# Recognition of RidA by an antibody Fv

The starting design, an antibody Fv, sat across helices and loops of the enamine deaminase RidA from Alphaproteobacteria. All structures and binding effects described here were computed, not measured.

Target: MGFEVIEVPDLPAPGQFTHVVKKGKMIFISGQTANPEAEAGNLEPGPHAERVFGYLKSAVEAAGGDMTDIVKINIFLTDLSQFPSILEWRPKFFKEPYPAATCVVVDSMVRRELIMEIEAIAMLD

Starting design: VH: QVQLVESGGGVVQPGRSLRLSCASSGFAFKYWSIHWVRQPPGKGLEWVAFIYASGIMTYYSDSVKGRFTISRDNSKNTVYLQMNSLRAEDTALYYCARVGYFSRKGPALAYWGQGTLVTVSS VL: EIVLTQSPSSLSASVQDRVTITCRASQVIYNSLAWFQQKPGKAPKLLIYAADNLQSGVPSRFRGSGSGTDFTLTISSLQPEDFATYYCQQNFMHPYTFGGGTKVDIK

Modelled complex:
């Protein structure tokens, strides 16, 4: 096996993917989404951002790190109007210096009820 | 059937306090943010306060910041607005409101209660 | 905080007239604007969300348009039930401010 699979009890069971893989000091976190909010029919960007960053936190902690070990995030939105929620919630989960970041607008996630998805890369010391 | 019901309004003297309640039903309350919006008699709508579903972050208009506190009890499906140091200009009909079920384009306040009247007078 | 300037503050119109109401934001809010109708003694009713999307159950004579800072609500053929006060609201960032309102009266 080329990498270690990390179980994350706080996240829903994955499909044909792994939430967190670790190889050496590198931790790769699959794109996280706010499935509970989407299933409730709530498409407010704020609650989605809160959930997604919360899932990233659970993921990196399960792998033996913390949010300060996240060095890169990629943020996928479905509309520019969602970006203020990223700015609103990012400082509640990260401290300076912030991770490297990409934020783009895409046509859709794999499900049209999803409005944002964030993946991350962490590196342990 | 999303339902929001405000209560706790009344007549009070300036400098006194009131607590408003917004009781809700018909939706999974713990996943939804709640707003308070007020309307002084004969005047326009004024956004007052907001609480996230988690309760972790709250926001207030400048006119009430420091005097009003929004909170929630997810076990009772209720949001509260604690109004301290009331002034005559706080006299208004107070609504609670929630965003609707939308497509991916920006949500807006589709569900409103009937309002509860607060009158602040000497 | 983002200021929304609605104009006109009031207007008089006849049944079947085309009515246009404008809302200008003090900064770019992209498409994060909603329109509400309010009749006396009633809670506001959502008409338009995300600048140009018609809320379910709202008649097609209502149309929203615009983006960025300049937005318009148009009623293509005014009906007796449309005499009301109309408000815009931005939901781009907190606090989610309202416009001052536009009262539409029968001429």
């Amino acid at each position: 096996m080329g990498f270690e699979v990390i179980e994350v009890p706080d996240l829903p069971a994955p499909g044909q993917f792994t939430h967190v893989v670790k190889k050496g000091k590198m931790i790769f976190i699959s794109g996280q989404t706010a499935n509970p909010e989407a299933e409730a029919g709530n498409l407010e960007p704020g609650p989605h951002a809160e959930r997604v960053f919360g899932y990233l936190k659970s993921a990196v902690e399960a792998a033996g790190g913390d949010m300060t070990d996240i060095v890169k995030i990629n943020i996928f939105l479905t509309d520019l109007s969602q970006f203020p929620s990223i700015l609103e919630w990012r400082p509640k989960f990260f401290k300076e210096p912030y991770p490297a970041a990409t934020c783009v607008v895409v046509d859709s996630m794999v499900r049209r009820e999803l409005i944002m998805e964030i993946e991350a890369i962490a590196m342990l010391d | 059937q999303v339902q929001l019901v405000e209560s706790g309004g009344g007549v009070v003297q300036p400098g006194r306090s009131l607590r408003l309640s917004c009781a809700s039903s018909g939706f999974a309350f713990k996943y939804w943010s709640i707003h308070w919006v007020r309307q002084p008699p004969g005047k326009g709508l004024e956004w007052v306060a907001f609480i996230y579903a988690s309760g972790i972050m709250t926001y207030y208009s400048d006119s009430v910041k420091g005097r009003f506190t929004i909170s929630r009890d997810n076990s009772k499906n209720t949001v509260y607005l604690q109004m301290n140091s009331l002034r005559a200009e706080d006299t208004a009909l107070y609504y609670c409101a929630r965003v609707g079920y939308f497509s991916r384009k920006g949500p807006a306040l589709a569900y409103w209660g009937q309002g509860t009247l607060v009158t602040v007078s000497s | 905080e983002i200021v929304l300037t609605q104009s006109p503050s009031s207007l008089s119109a006849s049944v079947q007239d085309r009515v246009t109401i404008t809302c200008r934001a003090s900064q770019v809010i992209y498409n994060s604007l909603a329109w509400f109708q309010q009749k006396p003694g009633k809670a506001p009713k959502l008409l338009i969300y995300a600048a140009d999307n018609l809320q379910s159950g709202v008649p097609s004579r209502f149309r929203g348009s615009g983006s960025g800072t300049d937005f318009t609500l148009t009623i293509s053929s005014l009906q007796p039930e449309d005499f009301a006060t109309y408000y815009c609201q931005q939901n781009f960032m907190h606090p989610y401010t309202f416009g001052g309102g536009t009262k539409v009266d029968i001429k």

Numbering runs sequentially along each chain. Heavy-chain CDR-H1 lay along the target from Pro36 to Glu44, CDR-H2 met its Glu50, Glu88 and Trp89, and CDR-H3 reached toward its Arg112. The light chain covered target Leu80, Ser81 and Pro84. Each round mutated the reference, the best design so far, and was compared with it.

## Round 1: proline in place of heavy-chain Arg104, arginine in place of heavy-chain Lys105

Arg104 had touched target Thr78 and Ser108 and hydrogen-bonded to the Asp107 backbone; Lys105 had no steady partner. The pair was predicted to diminish binding. Pro104 met target Gln82 and Ile115, and Arg105 formed a salt bridge with Asp79, gains perhaps outweighed by lost contacts or a constrained loop.

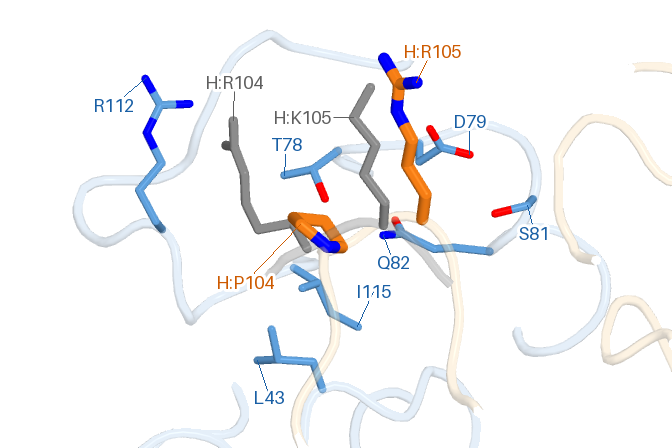
Heavy-chain Pro104 and Arg105 near target Asp79, Gln82 and Ile115, with old side chains gray, new ones orange and target residues blue. These views use one predicted model apiece and draw its polar contacts as dashes; the text follows the consensus of the predictions, so the two can differ.

## Round 2: arginine in place of both heavy-chain Tyr52 and Ser54

Tyr52 had rested on target Gly46 and Pro47 and hydrogen-bonded to Glu88 and Trp89, while Ser54 bonded to Glu50. Predicted affinity decreased sharply. No reliable pose emerged; two long cations may have fitted poorly despite the nearby glutamates.

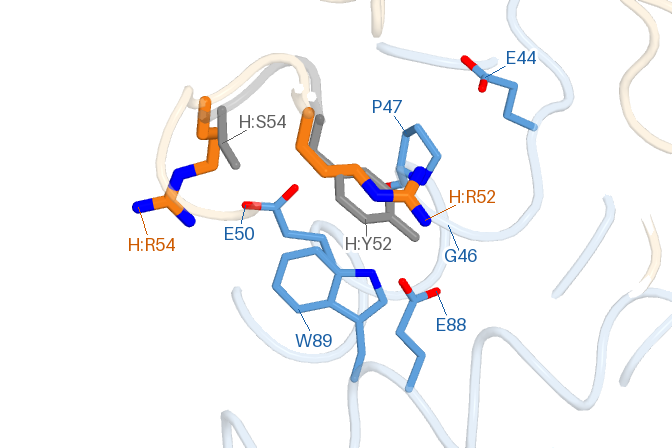
Heavy-chain Arg52 and Arg54, laid onto the earlier pose, near target Glu50 and Glu88.

## Round 3: leucine in place of heavy-chain Arg104, valine in place of light-chain Tyr30

Besides touching target Thr78 and Ser108, Arg104 had lain near the like-charged Arg112; Tyr30 had touched target Leu80. This variant was predicted to bind better and became the reference.

Leu104 packed against target Leu43 and Arg112, and Val30 against Leu80 and Ser81. Heavy-chain Phe102 gained contact with target Glu113, and heavy-chain Lys105 a salt bridge with Asp79. Exchanging charge repulsion for nonpolar packing plausibly helped, though neither mutation was tested alone.

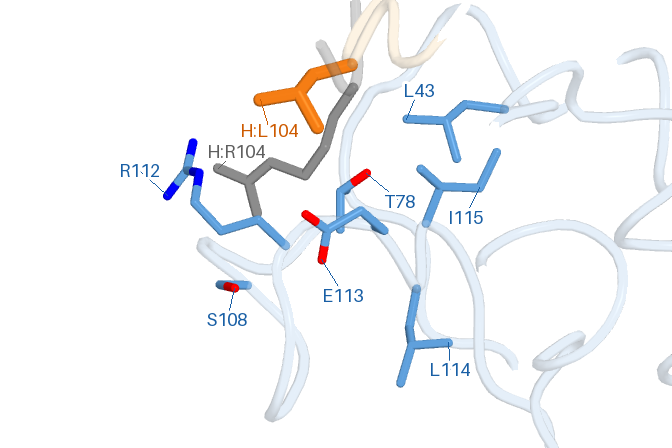
Leucine in place of heavy-chain Arg104, near target Leu43 and Arg112.

## Round 4: threonine in place of heavy-chain Phe102, isoleucine in place of heavy-chain Ser103

Phe102 had contacted target Gly41 and Glu113, sharing a backbone hydrogen bond with the glycine; Ser103 had grazed Leu43. The result was a much poorer predicted binder. Both new residues scarcely reached the target, and heavy-chain Leu104 left Leu43, suggesting an unseated loop.

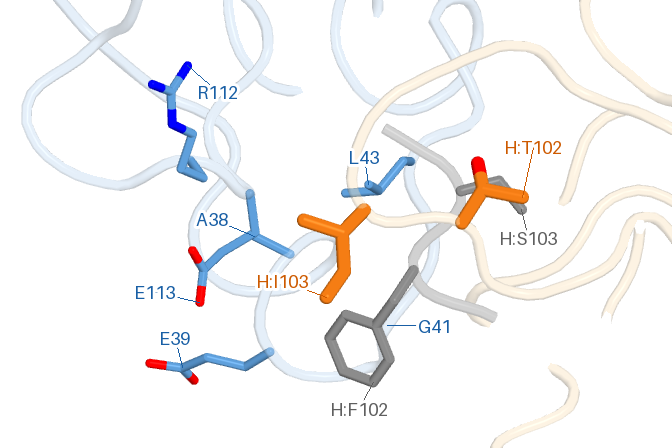
Heavy-chain Thr102 and Ile103 near target Gly41, Leu43 and Glu113.

## Round 5: phenylalanine in place of heavy-chain Tyr52, proline in place of heavy-chain Val99

Tyr52 had hydrogen-bonded to target Glu88 and Trp89, and Val99 had leaned on Glu44. The variant was predicted to bind far worse. Its placement was uncertain, and either the missing hydroxyl or proline's backbone restriction could have been responsible.

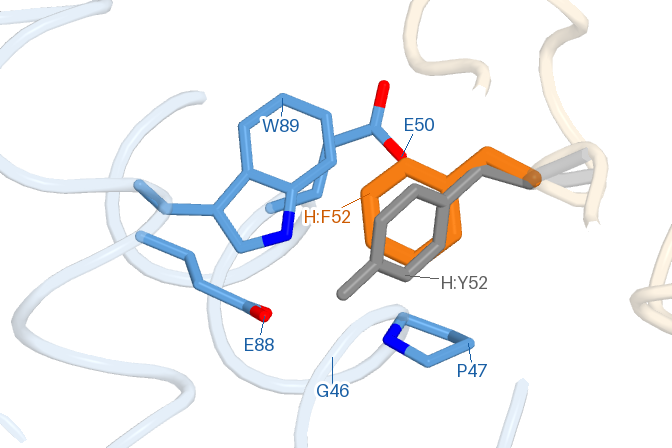
Heavy-chain Phe52, laid onto the earlier pose, near target Glu88 and Trp89.

## Round 6: glycine in place of heavy-chain Ala53, isoleucine in place of heavy-chain Leu104

Ala53 had lacked a steady contact, whereas Leu104 had touched target Leu43 and Arg112. The mutations were predicted to boost binding, and both entered the reference.

Ile104 kept only Leu43, and Gly53 had no partner. Heavy-chain Tyr31 gained target Glu37 and heavy-chain Ser33 hydrogen-bonded to Glu44, although heavy-chain Tyr52 lost its bond to Trp89. Glycine's flexibility or isoleucine's branching may have let the loops settle differently.

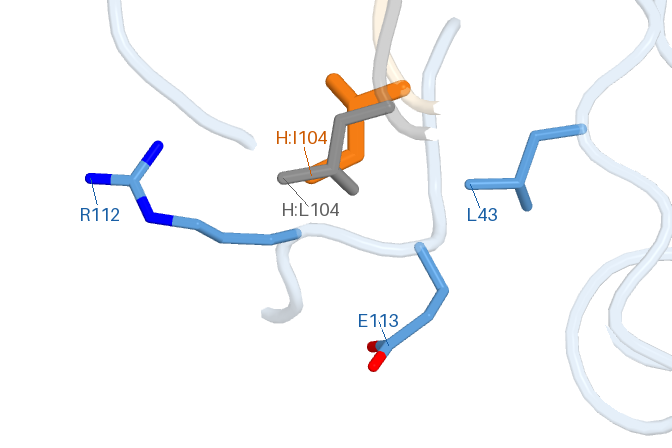
Isoleucine in place of heavy-chain Leu104, near target Leu43 and Arg112.

## Round 7: phenylalanine in place of light-chain Val30, arginine in place of light-chain His94

Val30 had spanned target Leu80 and Ser81; His94 had brushed Glu88. Predicted affinity decreased greatly. Arg94 made a salt bridge with Glu88, but Phe30 retained only Leu80, and light-chain Asn31 lost its hydrogen bond to target Asp79. The bulky ring possibly displaced CDR-L1.

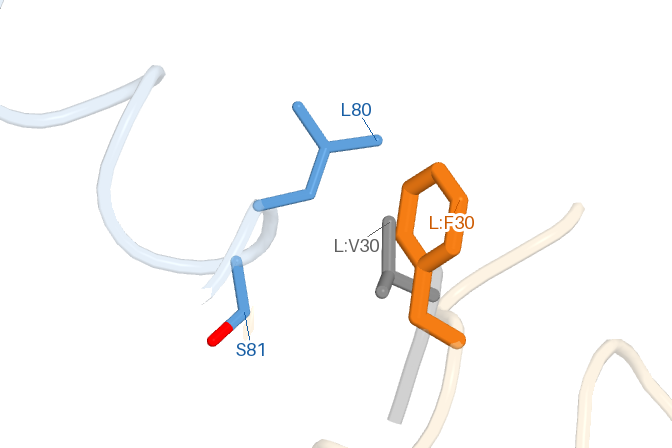
Light-chain Phe30 beside target Leu80 and Ser81.

## Round 8: phenylalanine in place of heavy-chain Tyr31, glycine in place of heavy-chain Ser54

Tyr31 had covered target Pro36, Glu37 and Ala40, and Ser54 had hydrogen-bonded to Glu50. This design was predicted to bind much more weakly. Phe31 lost Glu37 and Gly54 hardly reached Glu50, suggesting that one or both hydroxyls mattered on this acidic surface.

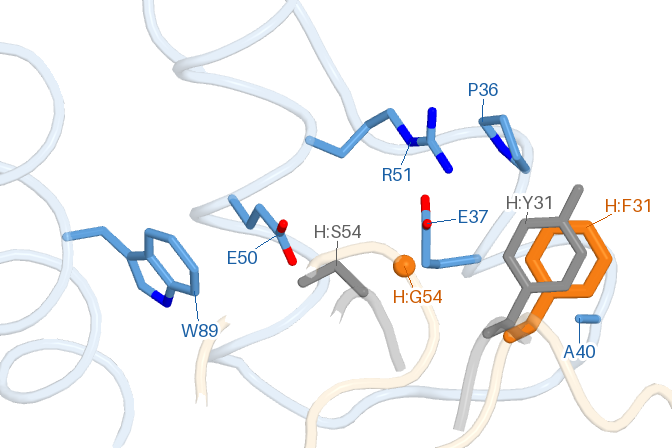
Heavy-chain Phe31 and Gly54 near target Glu37 and Glu50.

## Round 9: histidine in place of heavy-chain Tyr31, asparagine in place of heavy-chain Tyr101

Tyr31 had lain against target Pro36, Glu37 and Ala40, and Tyr101 against Gly41. A far poorer predicted binder resulted. His31 missed Glu37, Asn101 only skimmed Gly41, and heavy-chain Phe102 lost target Gly41 and Glu113. The smaller side chains probably covered this surface less well.

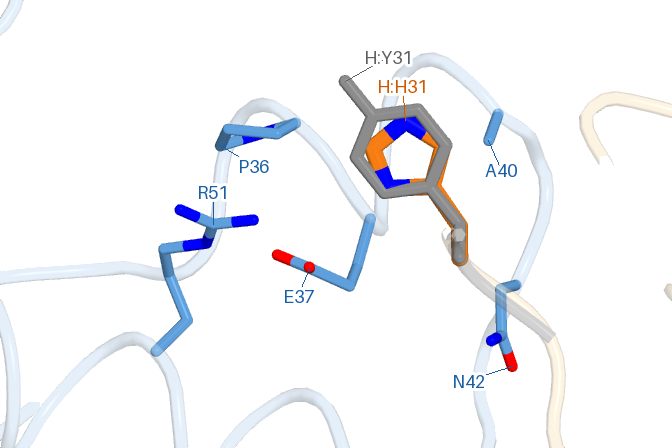
Heavy-chain His31 near target Pro36, Glu37 and Ala40.

## Round 10: proline in place of heavy-chain Tyr101, leucine in place of heavy-chain Phe102

Both aromatics had rested on target Gly41, with Phe102 also reaching Glu113. Predicted affinity decreased. Pro101 made no lasting contact, while Leu102 met target Gly41 and Leu43. Glycine leaves backbone exposed, which may favor flat rings as partners.

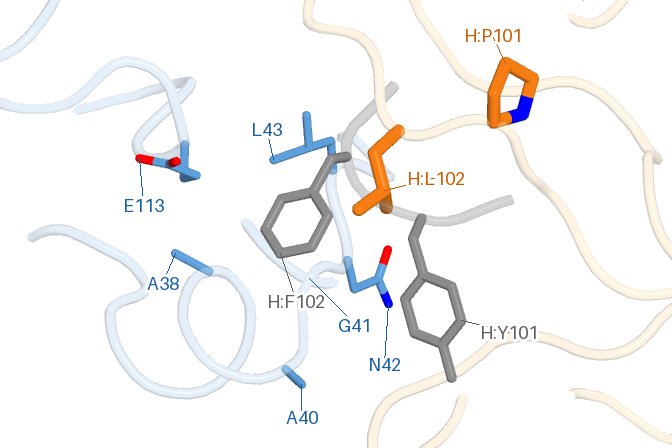
Heavy-chain Pro101 and Leu102 near target Gly41, Leu43 and Glu113.

## Round 11: isoleucine in place of heavy-chain Phe50, lysine in place of heavy-chain Pro107

Phe50 had grazed target Glu44, and Pro107 had nestled against Leu43 and Glu44. The pair was predicted to diminish binding severely. Ile50 remained marginal, and Lys107 reached target Pro45 and the Ser81 backbone. Heavy-chain Met57 lost its packing and Tyr59 its hydrogen bond with target Glu88, suggesting a wider disturbance.

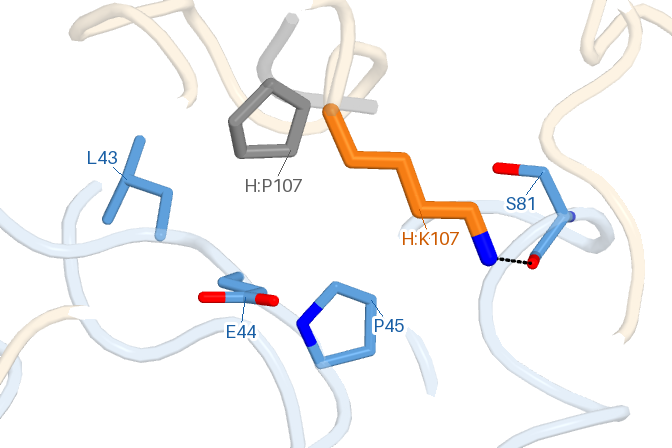
Heavy-chain Lys107 near target Leu43, Glu44, Pro45 and Ser81.

## Round 12: leucine in place of heavy-chain Tyr52, asparagine in place of heavy-chain Ser54

Tyr52 had sat among target Gly46, Pro47, Glu88 and Trp89, with Ser54 bonded to Glu50. The variant was predicted to bind far more weakly. With no dependable pose, contacts could not explain the loss, although every variant lacking Tyr52 had fared similarly.

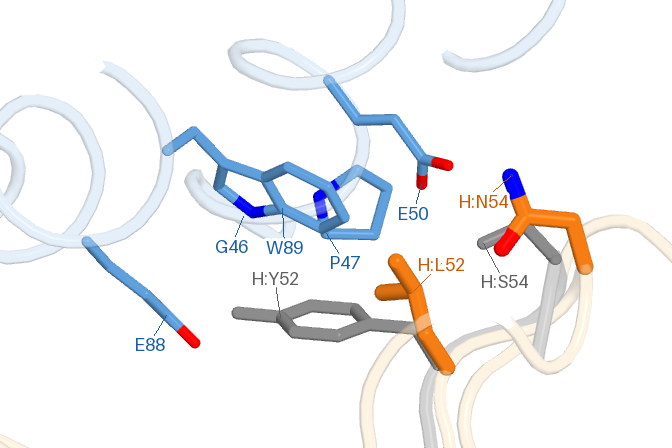
Heavy-chain Leu52 and Asn54, laid onto the earlier pose, near target Glu50 and Trp89.

## Round 13: lysine in place of heavy-chain Thr58, tyrosine in place of light-chain Val30

Thr58 had no regular partner; Val30 had contacted target Leu80 and Ser81. Predicted affinity decreased steeply. Lys58 found no partner either, Tyr30 missed Ser81, and target Asp79 lost both light-chain Asn31 and heavy-chain Lys105. Aromatic bulk was again a plausible cause.

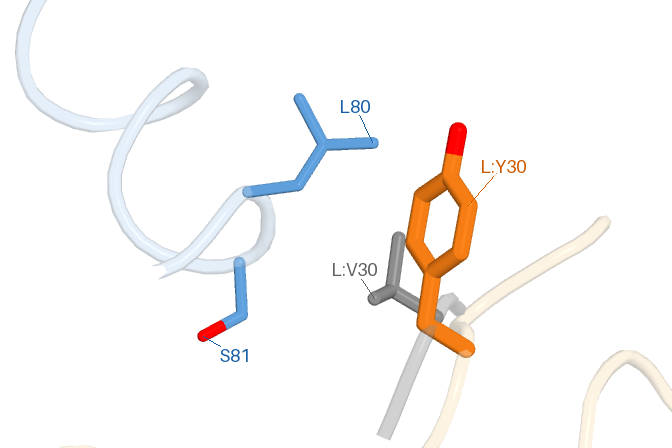
Light-chain Tyr30 beside target Leu80 and Ser81.

## Round 14: alanine in place of heavy-chain Val99, phenylalanine in place of light-chain Val30

Val99 had touched target Glu44, and Val30 target Leu80 and Ser81. This combination was predicted to bind much worse. Ala99 kept Glu44, but Phe30 missed Ser81 and the bond from light-chain Asn31 to Asp79 disappeared. The recurring pattern implicated the ring without isolating it.

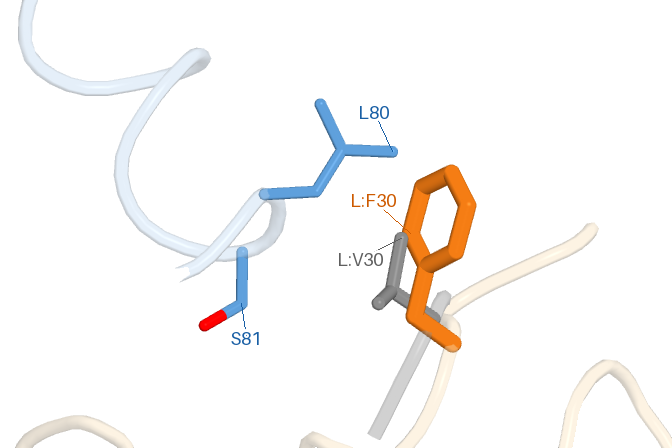
Phenylalanine in place of light-chain Val30, near target Leu80 and Ser81.

## The final design

The round 6 design was best overall, a far better predicted binder than the start. It carried heavy-chain Gly53 and Ile104 and light-chain Val30.

Final design: VH: QVQLVESGGGVVQPGRSLRLSCASSGFAFKYWSIHWVRQPPGKGLEWVAFIYGSGIMTYYSDSVKGRFTISRDNSKNTVYLQMNSLRAEDTALYYCARVGYFSIKGPALAYWGQGTLVTVSS VL: EIVLTQSPSSLSASVQDRVTITCRASQVIVNSLAWFQQKPGKAPKLLIYAADNLQSGVPSRFRGSGSGTDFTLTISSLQPEDFATYYCQQNFMHPYTFGGGTKVDIK

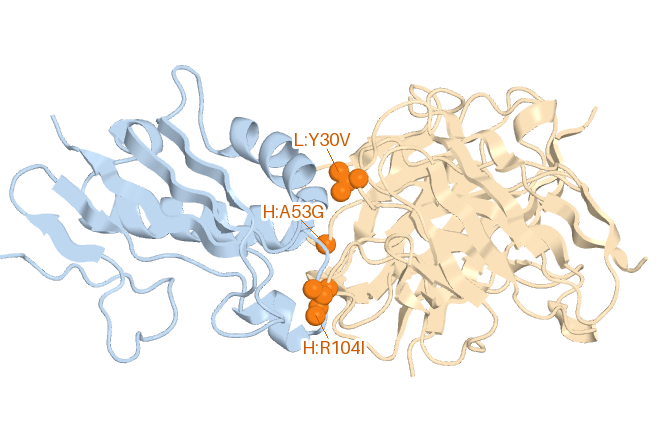
The final complex, with the target pale blue, the binder pale orange and mutated side chains as orange spheres.

## What the target wanted

In the heavy chain, the predictions favored tyrosine at 52 against target Pro47, Glu88 and Trp89; hydroxyl-bearing residues at 31, 33 and 54 facing target glutamates; and aromatics at 101 and 102 over target Gly41. Target Leu43 was best met by a branched aliphatic residue at heavy-chain 104 and proline at 107. At light-chain 30, compact valine suited target Leu80 and Ser81.

They disfavored replacing those heavy-chain aromatics, positive charge near target Arg112, and a ring at light-chain 30. Added salt bridges did not ensure better predicted binding. Because mutations came in pairs, each single-position preference remained an inference.